# Designing a minibinder against a Ralstonia solanacearum thioesterase

The target is a thioesterase protein from Ralstonia solanacearum.

Target sequence: MSQPEHPAETVSLPAGKQPAVRVMPMPADANVHGDVFGGWIMAQVDIAGSIPAVVRANGRVATVAVNSFVFKQPVYVGDLVSFYASVAKTGRTSITVDVEVYAQRMGSNGRHETVKVTEATLTYVATDESRKPRMLPPL

The site centres on the target strand residues from Ala62 to Phe71, which offer both hydrophobic side chains and backbone hydrogen-bonding groups. It also takes in helical Gly38, Ile41 and Met42, neighbouring strand residues such as Lys89, Ser94 and Thr123, and a loop bearing Pro133.

The starting binder has 66 residues and three helices: MSIEELLSFLSVEELKEILKNIDESMEKLRDEFGDDDSGGDIAKVAFKFLQKFKEQLEKRLEKEES

Predicted complex (target, then binder):
Amino acid sequence: MSQPEHPAETVSLPAGKQPAVRVMPMPADANVHGDVFGGWIMAQVDIAGSIPAVVRANGRVATVAVNSFVFKQPVYVGDLVSFYASVAKTGRTSITVDVEVYAQRMGSNGRHETVKVTEATLTYVATDESRKPRMLPPL
Amino acid sequence: MSIEELLSFLSVEELKEILKNIDESMEKLRDEFGDDDSGGDIAKVAFKFLQKFKEQLEKRLEKEES
Repeated sequence: MSQPEHPAETVSLPAGKQPAVRVMPMPADANVHGDVFGGWIMAQVDIAGSIPAVVRANGRVATVAVNSFVFKQPVYVGDLVSFYASVAKTGRTSITVDVEVYAQRMGSNGRHETVKVTEATLTYVATDESRKPRMLPPL
Repeated sequence: MSIEELLSFLSVEELKEILKNIDESMEKLRDEFGDDDSGGDIAKVAFKFLQKFKEQLEKRLEKEES
């Protein structure tokens, strides 16, 4: 027909993977209707993406770009939101990370469901103690 | 350290690849949530972030090509 309207298309959380971040938004993270602010979601995505980036860099990283963002579903107060992050590729100083975001909630039919809410790709650069760029360590 | 300094250590190829991905993502957002503003706050925030980084990367590339 036209575009998907609602989270009737439920999924499962990625099997065998541990989320980098798992959090419930609070009312302060949302408007009066319980819609979670986009800025909150973006901040969590950045935090989540930095975790495998820090591991790969064996040290400090700084976010230099959000390469892409795909929105699938809104996020609401009361959702349990899970952020899965993995390194997609690396350059000399750069780390590109894919982030997938899932929400677990009570569905419109009164049953619990899991939906994919966001996909993002971010680029980080490894930095030293003086916050200057440094080369990634070898694998 | 400024974002411009961090970007100076990315290759021109990396900068162009990121810009291409940003352009593609912005185009998809525009197509999906175009005129009716149905994407709500999340789509607007995503577009703002993408636009912000696009501008920073474009400034960096202009310096390389000047």

Its first helix lies against target Ala62, Val64 and Pro133, its second crosses Asn67 to Phe71, and its third runs from Gly38 to Val64. All structures and binding outcomes here are computed, not measured. Each replacement is made in the binder, and each variant is compared with the baseline, the best design up to that point.

## Ile18→Met

With Ile18→Met installed, the binder is predicted to be far inferior. Ile18, in the second helix, packs against target Asn67 and Thr123. The variant cannot be placed reliably, so the methionine's contacts are unknown, but a longer, more flexible chain may fit this spot less well than a compact branched one. Ile18 stays.

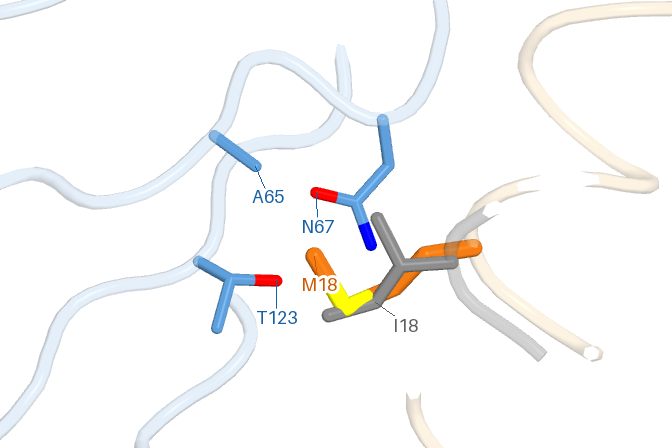
Ile18→Met near target Ala65, Asn67 and Thr123, with the old side chain gray, the new one orange and target residues blue. Dashes in these pictures mark polar contacts in a single prediction; only those that persist from model to model count as bonds in the text.

## Val45→Tyr

The predicted consequence of Val45→Tyr is weaker binding. Val45, in the third helix, rests on target Gly38, where the lack of a side chain lets the helices approach closely. No dependable complex emerges with tyrosine, whose ring may be too bulky for that gap. Valine is kept.

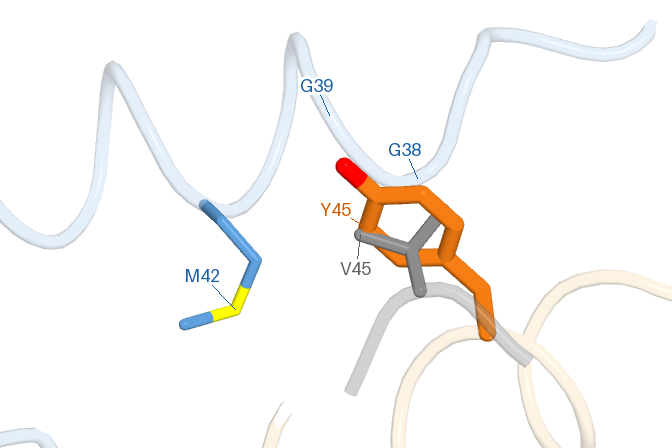
Val45→Tyr beside target Gly38, Gly39 and Met42.

## Glu17→Lys and Phe49→Tyr

Glu17→Lys with Phe49→Tyr weakens modelled binding. In the baseline, Glu17 forms a salt bridge with target Lys89 and Phe49 packs on target Met42. The variant's placement is uncertain. Facing lysine with lysine could cost binding, as could adding a hydroxyl to a hydrophobic contact, and the effects cannot be separated. Neither replacement is retained.

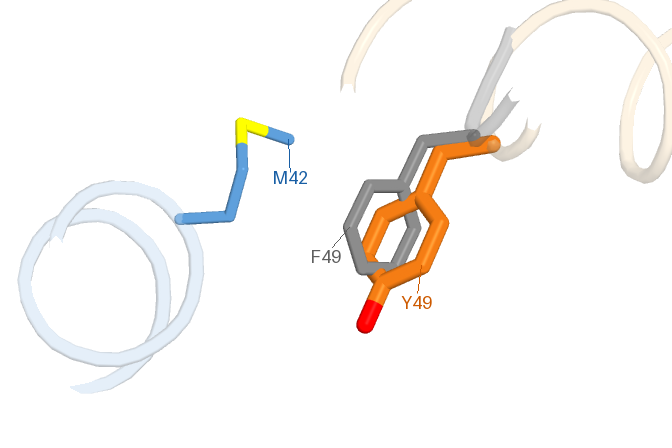
Phe49→Tyr beside target Met42.

## Asn21→Gln

The binder receives Asn21→Gln, and the predicted outcome is a large improvement. Asn21, in the second helix, only packs against target Asn67, whereas glutamine keeps that contact and adds a hydrogen bond to it. The extra methylene probably gives the amide the reach it needs. This variant becomes the baseline.

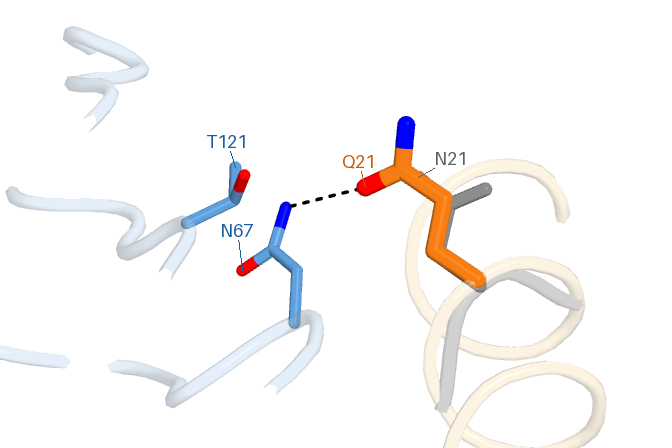
Asn21→Gln near target Asn67 and Thr121.

## Glu14→Asp and Ala46→Ile

With Glu14→Asp and Ala46→Ile installed, the binder is expected to be much poorer. Glu14 hydrogen-bonds to target Ser94, and Ala46 sits against target Phe69. The variant has no trustworthy binding geometry. Aspartate may fall short of the serine, isoleucine may crowd the ring, or both. The baseline stands.

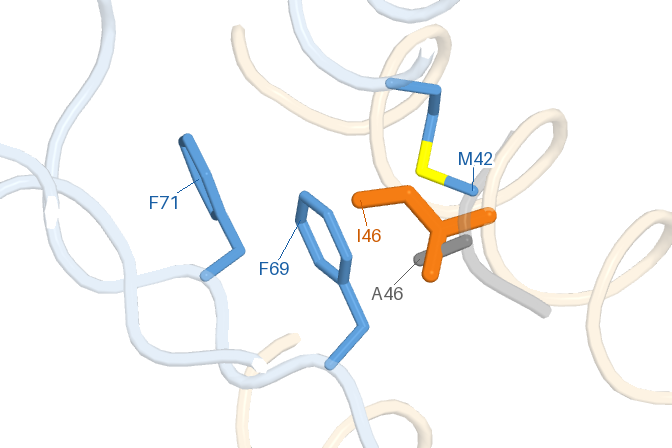
Ala46→Ile near target Met42, Phe69 and Phe71.

## Phe49→Met and Phe53→His

The computed consequence of Phe49→Met with Phe53→His is stronger binding. In the third helix, Met49 keeps the phenylalanine's contact with target Met42 and also reaches Val66. His53 gives up target Val64, still packs on Ala65 and Val66, and adds a hydrogen bond to the Val66 backbone. Binder Leu50 loses its contact with target Ser68.

A flexible hydrophobic chain and a ring that can hydrogen-bond to the strand both plausibly help, though neither can be credited alone. Both enter the baseline.

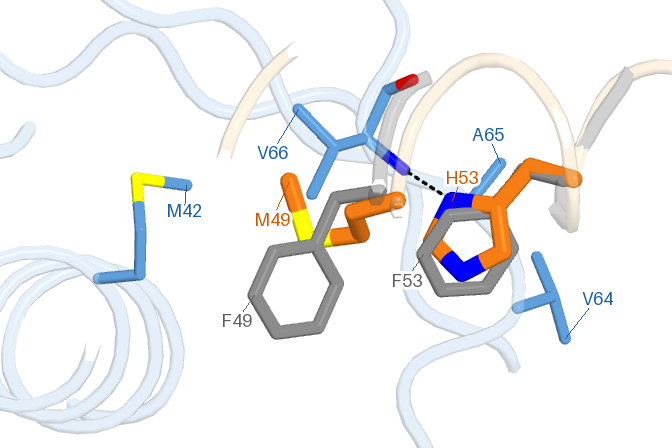
Phe49→Met and Phe53→His against target Met42, Val64, Ala65 and Val66.

## Leu7→Asn and Val45→Phe

Leu7→Asn with Val45→Phe greatly weakens predicted binding. Position 7, in the first helix, only grazes target Val64 with either residue. Phe45 extends the valine's contact from target Gly38 to Gly39 and Met42, but binder Asp41 loses its hydrogen bond to the Gly38 backbone, and His53 loses both its bond and its packing with target Val66.

The ring may wedge the third helix away, in keeping with the tyrosine result, although Asn7 could contribute. Both replacements are dropped.

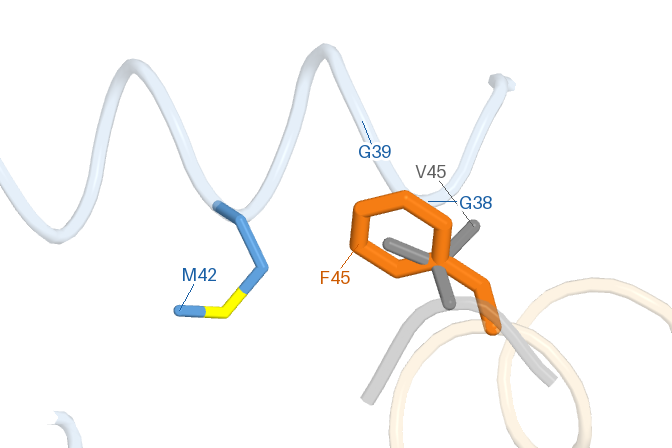
Val45→Phe against target Gly38, Gly39 and Met42.

## Ile42→Asp

The binder receives Ile42→Asp, and predicted binding declines. Ile42, in the third helix, packs among target Gly38, Ile41, Phe69 and Phe71. Aspartate hydrogen-bonds to the Gly38 backbone and still touches Phe71, but leaves Ile41 and Phe69. The bonds from binder Asp41 and His53 to the target backbone also disappear. The new bond seems poor compensation for putting a charge in a hydrophobic patch, and Ile42 remains.

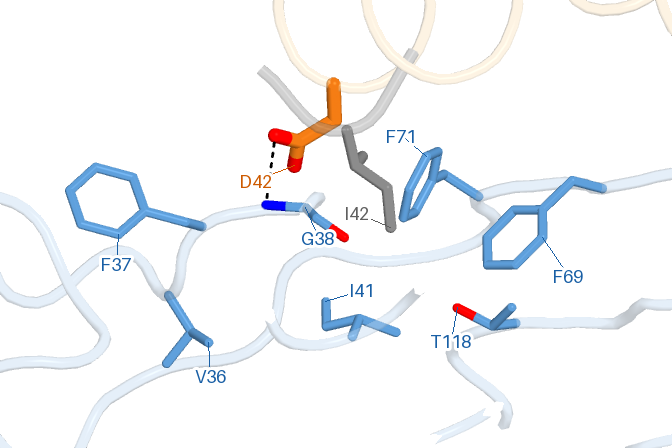
Ile42→Asp among target residues including Gly38, Ile41, Phe69 and Phe71.

## Ser25→Met and Asp41→Asn

With Ser25→Met and Asp41→Asn installed, the binder is predicted to be markedly inferior. Ser25 packs on target Ser68 and hydrogen-bonds to the Phe69 backbone, while Asp41 bonds to the Gly38 backbone. The variant finds no convincing position. Methionine adds bulk and removes a hydroxyl, and asparagine removes a charge, so either could disturb these anchors. Neither is adopted.

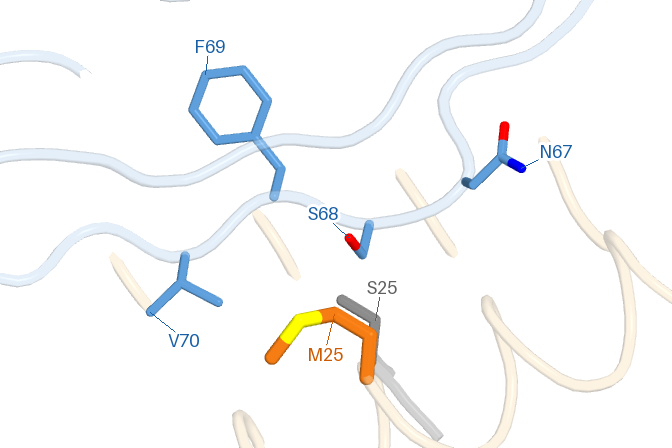
Ser25→Met beside target Asn67, Ser68, Phe69 and Val70.

## Gln21→His and Leu57→Ile

The expected consequence of Gln21→His with Leu57→Ile is weakened binding. His21 packs on target Asn67 without the glutamine's hydrogen bond. In the third helix, position 57 trades a glancing contact with target Val64 for one with Ala65, and binder Leu10 gains a contact with target Val125. The missing bond is a likely cause, given the asparagine comparison, but Ile57 may share responsibility. The baseline is unchanged.

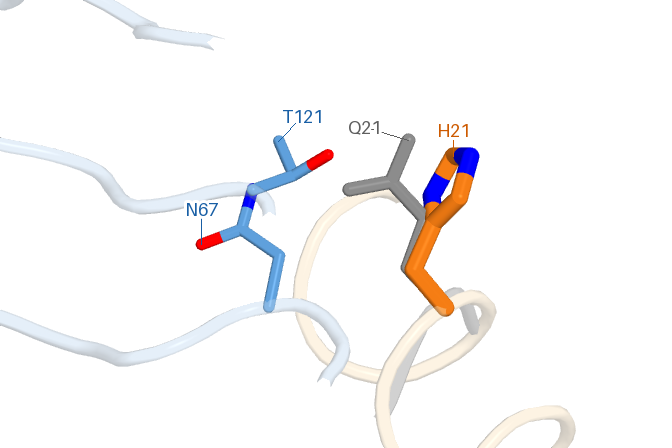
Gln21→His near target Asn67 and Thr121.

## Phe9→Ala

Phe9→Ala strengthens modelled binding. In the baseline, this first-helix residue packs on target Pro133 and hydrogen-bonds through its backbone to Thr93. Alanine keeps both interactions and also packs on Thr93. Removing the ring may let the helix settle closer to these loops. Ala9 joins the baseline.

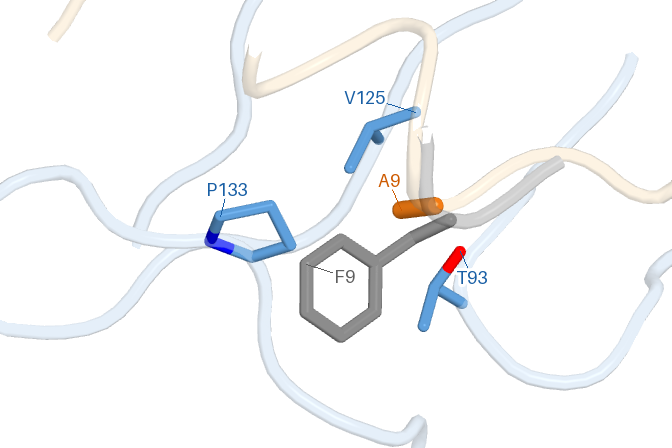
Phe9→Ala near target Thr93, Val125 and Pro133.

## Gly39→Phe and Met49→Val

The binder receives Gly39→Phe and Met49→Val, with essentially no change in predicted binding. Binder Gly39, in a loop, just brushes target Phe71, and phenylalanine makes no lasting contact. Val49 packs on target Met42 and Val66 as methionine does, suggesting some latitude in hydrophobic shape there. Neither replacement is carried forward.

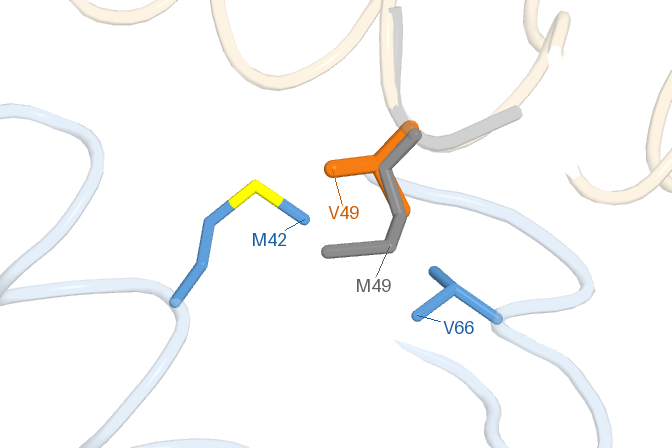
Met49→Val beside target Met42 and Val66.

## Leu6→Ile

With Leu6→Ile installed, the binder is predicted to be about equivalent. Leu6, in the first helix, packs on target Ala62, Val64 and Val125, and isoleucine keeps all but Val64. Binder Ile3 also leaves Val64, while Leu10 gains target Val125. These hydrophobic shifts appear to balance, and Leu6 stays.

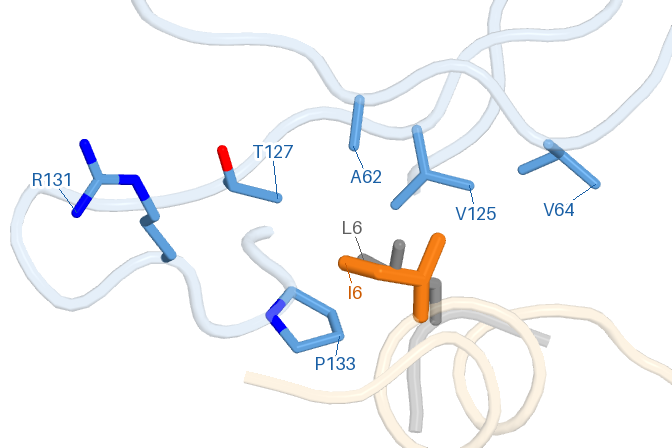
Leu6→Ile among target residues including Ala62, Val64 and Val125.

## Leu57→Lys

The predicted consequence of Leu57→Lys is much weaker binding. Leu57 makes only marginal contact with target Val64, and the variant cannot be positioned with confidence. So slight a contact does not explain the loss. A charge may be unwelcome beside this hydrophobic surface, or leucine may support the binder's own fold. Lysine is rejected.

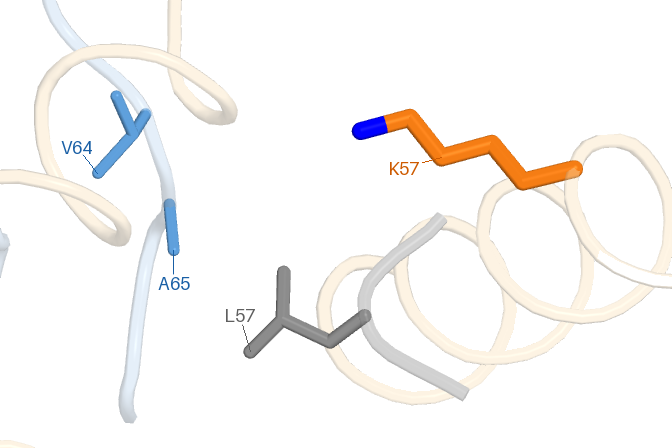
Leu57→Lys laid onto the baseline's pose, near target Val64 and Ala65.

## Leu57→Phe

Leu57→Phe leaves computed binding about as it is. Where leucine skims target Val64, phenylalanine packs on Ala65, and binder Leu10 gains target Val125. Taken with the lysine result, this suggests that hydrophobic character matters more here than extra contact. The baseline keeps Leu57.

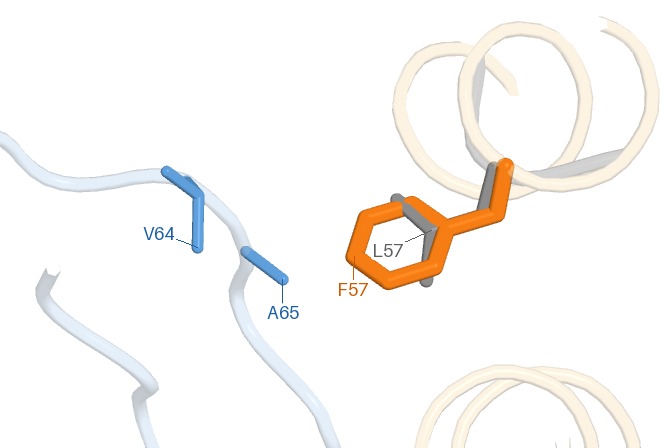
Leu57→Phe near target Val64 and Ala65.

## Val12→Ile and Ile42→Asp

The binder receives Val12→Ile and Ile42→Asp, and the expected outcome is a decline. Position 12, in the second helix, has no persistent target contact with either residue. Asp42 again bonds to the target Gly38 backbone while giving up Ile41 and Phe69. Binder Asp41 loses its bond to Gly38, and Phe33 loses target Phe71. Aspartate is the probable cause, since it also lowers predicted binding alone. Both replacements are set aside.

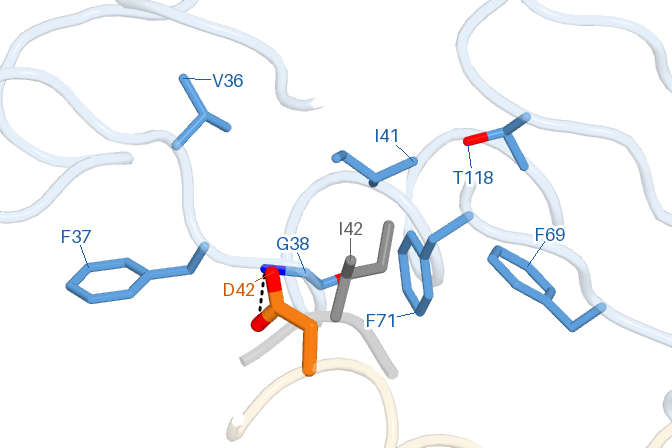
Ile42→Asp with target residues including Gly38, Ile41, Phe69 and Phe71.

## Ile42→Asp and Leu50→Ile

With Ile42→Asp and Leu50→Ile installed, the binder is predicted to be inferior. Position 50, in the third helix, packs on target Val66 with either residue. Asp42 makes the same exchange of packing for a hydrogen bond, and the Phe33 and Asp41 contacts again disappear. Binder Ala46 gains target Met42 and Phe71, which apparently does not make up the loss. The baseline holds.

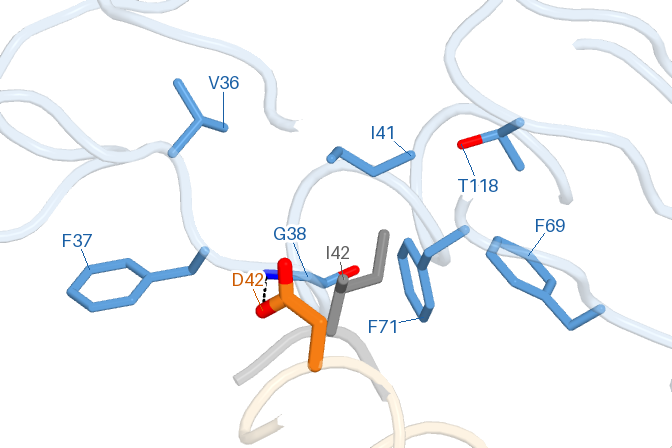
Ile42→Asp near target Gly38, Ile41, Phe69, Phe71 and their neighbours.

## Leu50→Asp

The modelled consequence of Leu50→Asp is greatly weakened binding. Leucine packs on target Val66, which aspartate scarcely reaches, and binder Ser25 loses its bond to the target Phe69 backbone. Binder Leu10 and Val45 gain contacts with target Val125 and Met42, respectively. A short, charged side chain probably leaves Val66 poorly covered and is costly to bury. Leu50 is retained.

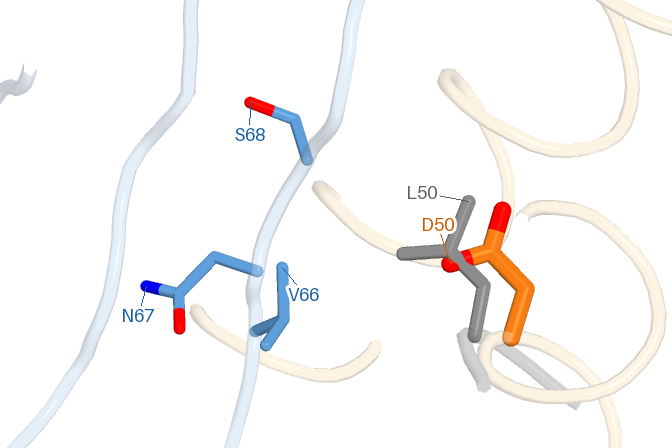
Leu50→Asp beside target Val66, Asn67 and Ser68.

## Gly39→Phe and Leu50→Ile

Gly39→Phe with Leu50→Ile weakens predicted binding. Phe39 again has no stable target contact, and Ile50 keeps the leucine's contact with target Val66. Binder Leu7 gains packing on target Val64, but Phe33, Ile42 and Met49 lose target Phe71, Phe69 and Val66, respectively. Isoleucine's branching may shift the third helix, or replacing glycine may restrict the loop. Neither is tested alone, and neither is kept.

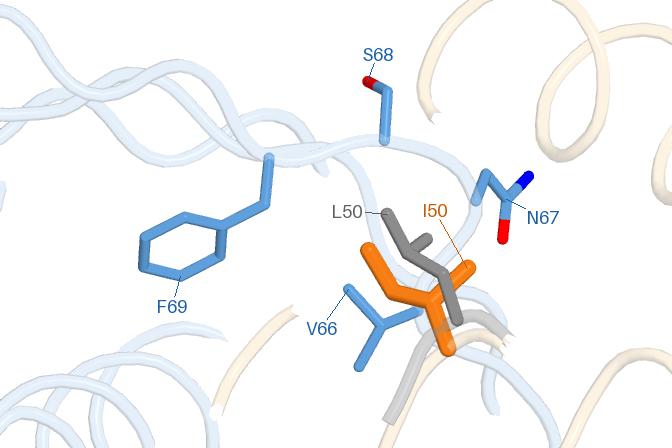
Leu50→Ile beside target Val66, Asn67, Ser68 and Phe69.

## The resulting design and what the target favors

The best design carries Phe9→Ala, Asn21→Gln, Phe49→Met and Phe53→His. It has a confidently modelled interface and is predicted to bind far better than the starting binder.

Final sequence: MSIEELLSALSVEELKEILKQIDESMEKLRDEFGDDDSGGDIAKVAFKMLQKHKEQLEKRLEKEES

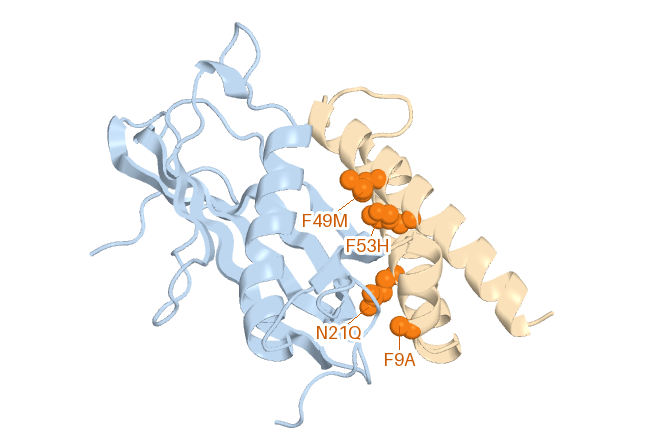
The final complex, with the target pale blue, the binder pale orange and the side chains that differ from the start as orange spheres.

The predictions favor polar groups that reach the target's central strand: binder Gln21 to Asn67, Ser25 to the Phe69 backbone and His53 to the Val66 backbone, alongside a backbone bond from Ile22 to Asn67. Of these, only Gln21 is tested in isolation. Around the edges, binder Glu5, Glu14, Glu17 and Asp41 pair with target Lys132, Ser94, Lys89 and Gly38, respectively, though their individual contributions are unresolved.

Hydrophobic side chains carry the rest. The predictions favor binder Ile18 against target Asn67 and Thr123, Ile42 against Ile41, Phe69 and Phe71, and Leu50 against Val66. There is apparent latitude for leucine or isoleucine at binder position 6, methionine or valine at 49, and leucine or phenylalanine at 57. Small residues are favored at 9 and 45, and possibly at 46.

The predictions argue against charge at binder positions 42, 50 and 57, methionine at 18, and aromatic rings at 9 and 45. They also warn against added contacts that come at the expense of existing hydrogen bonds to the target's backbone.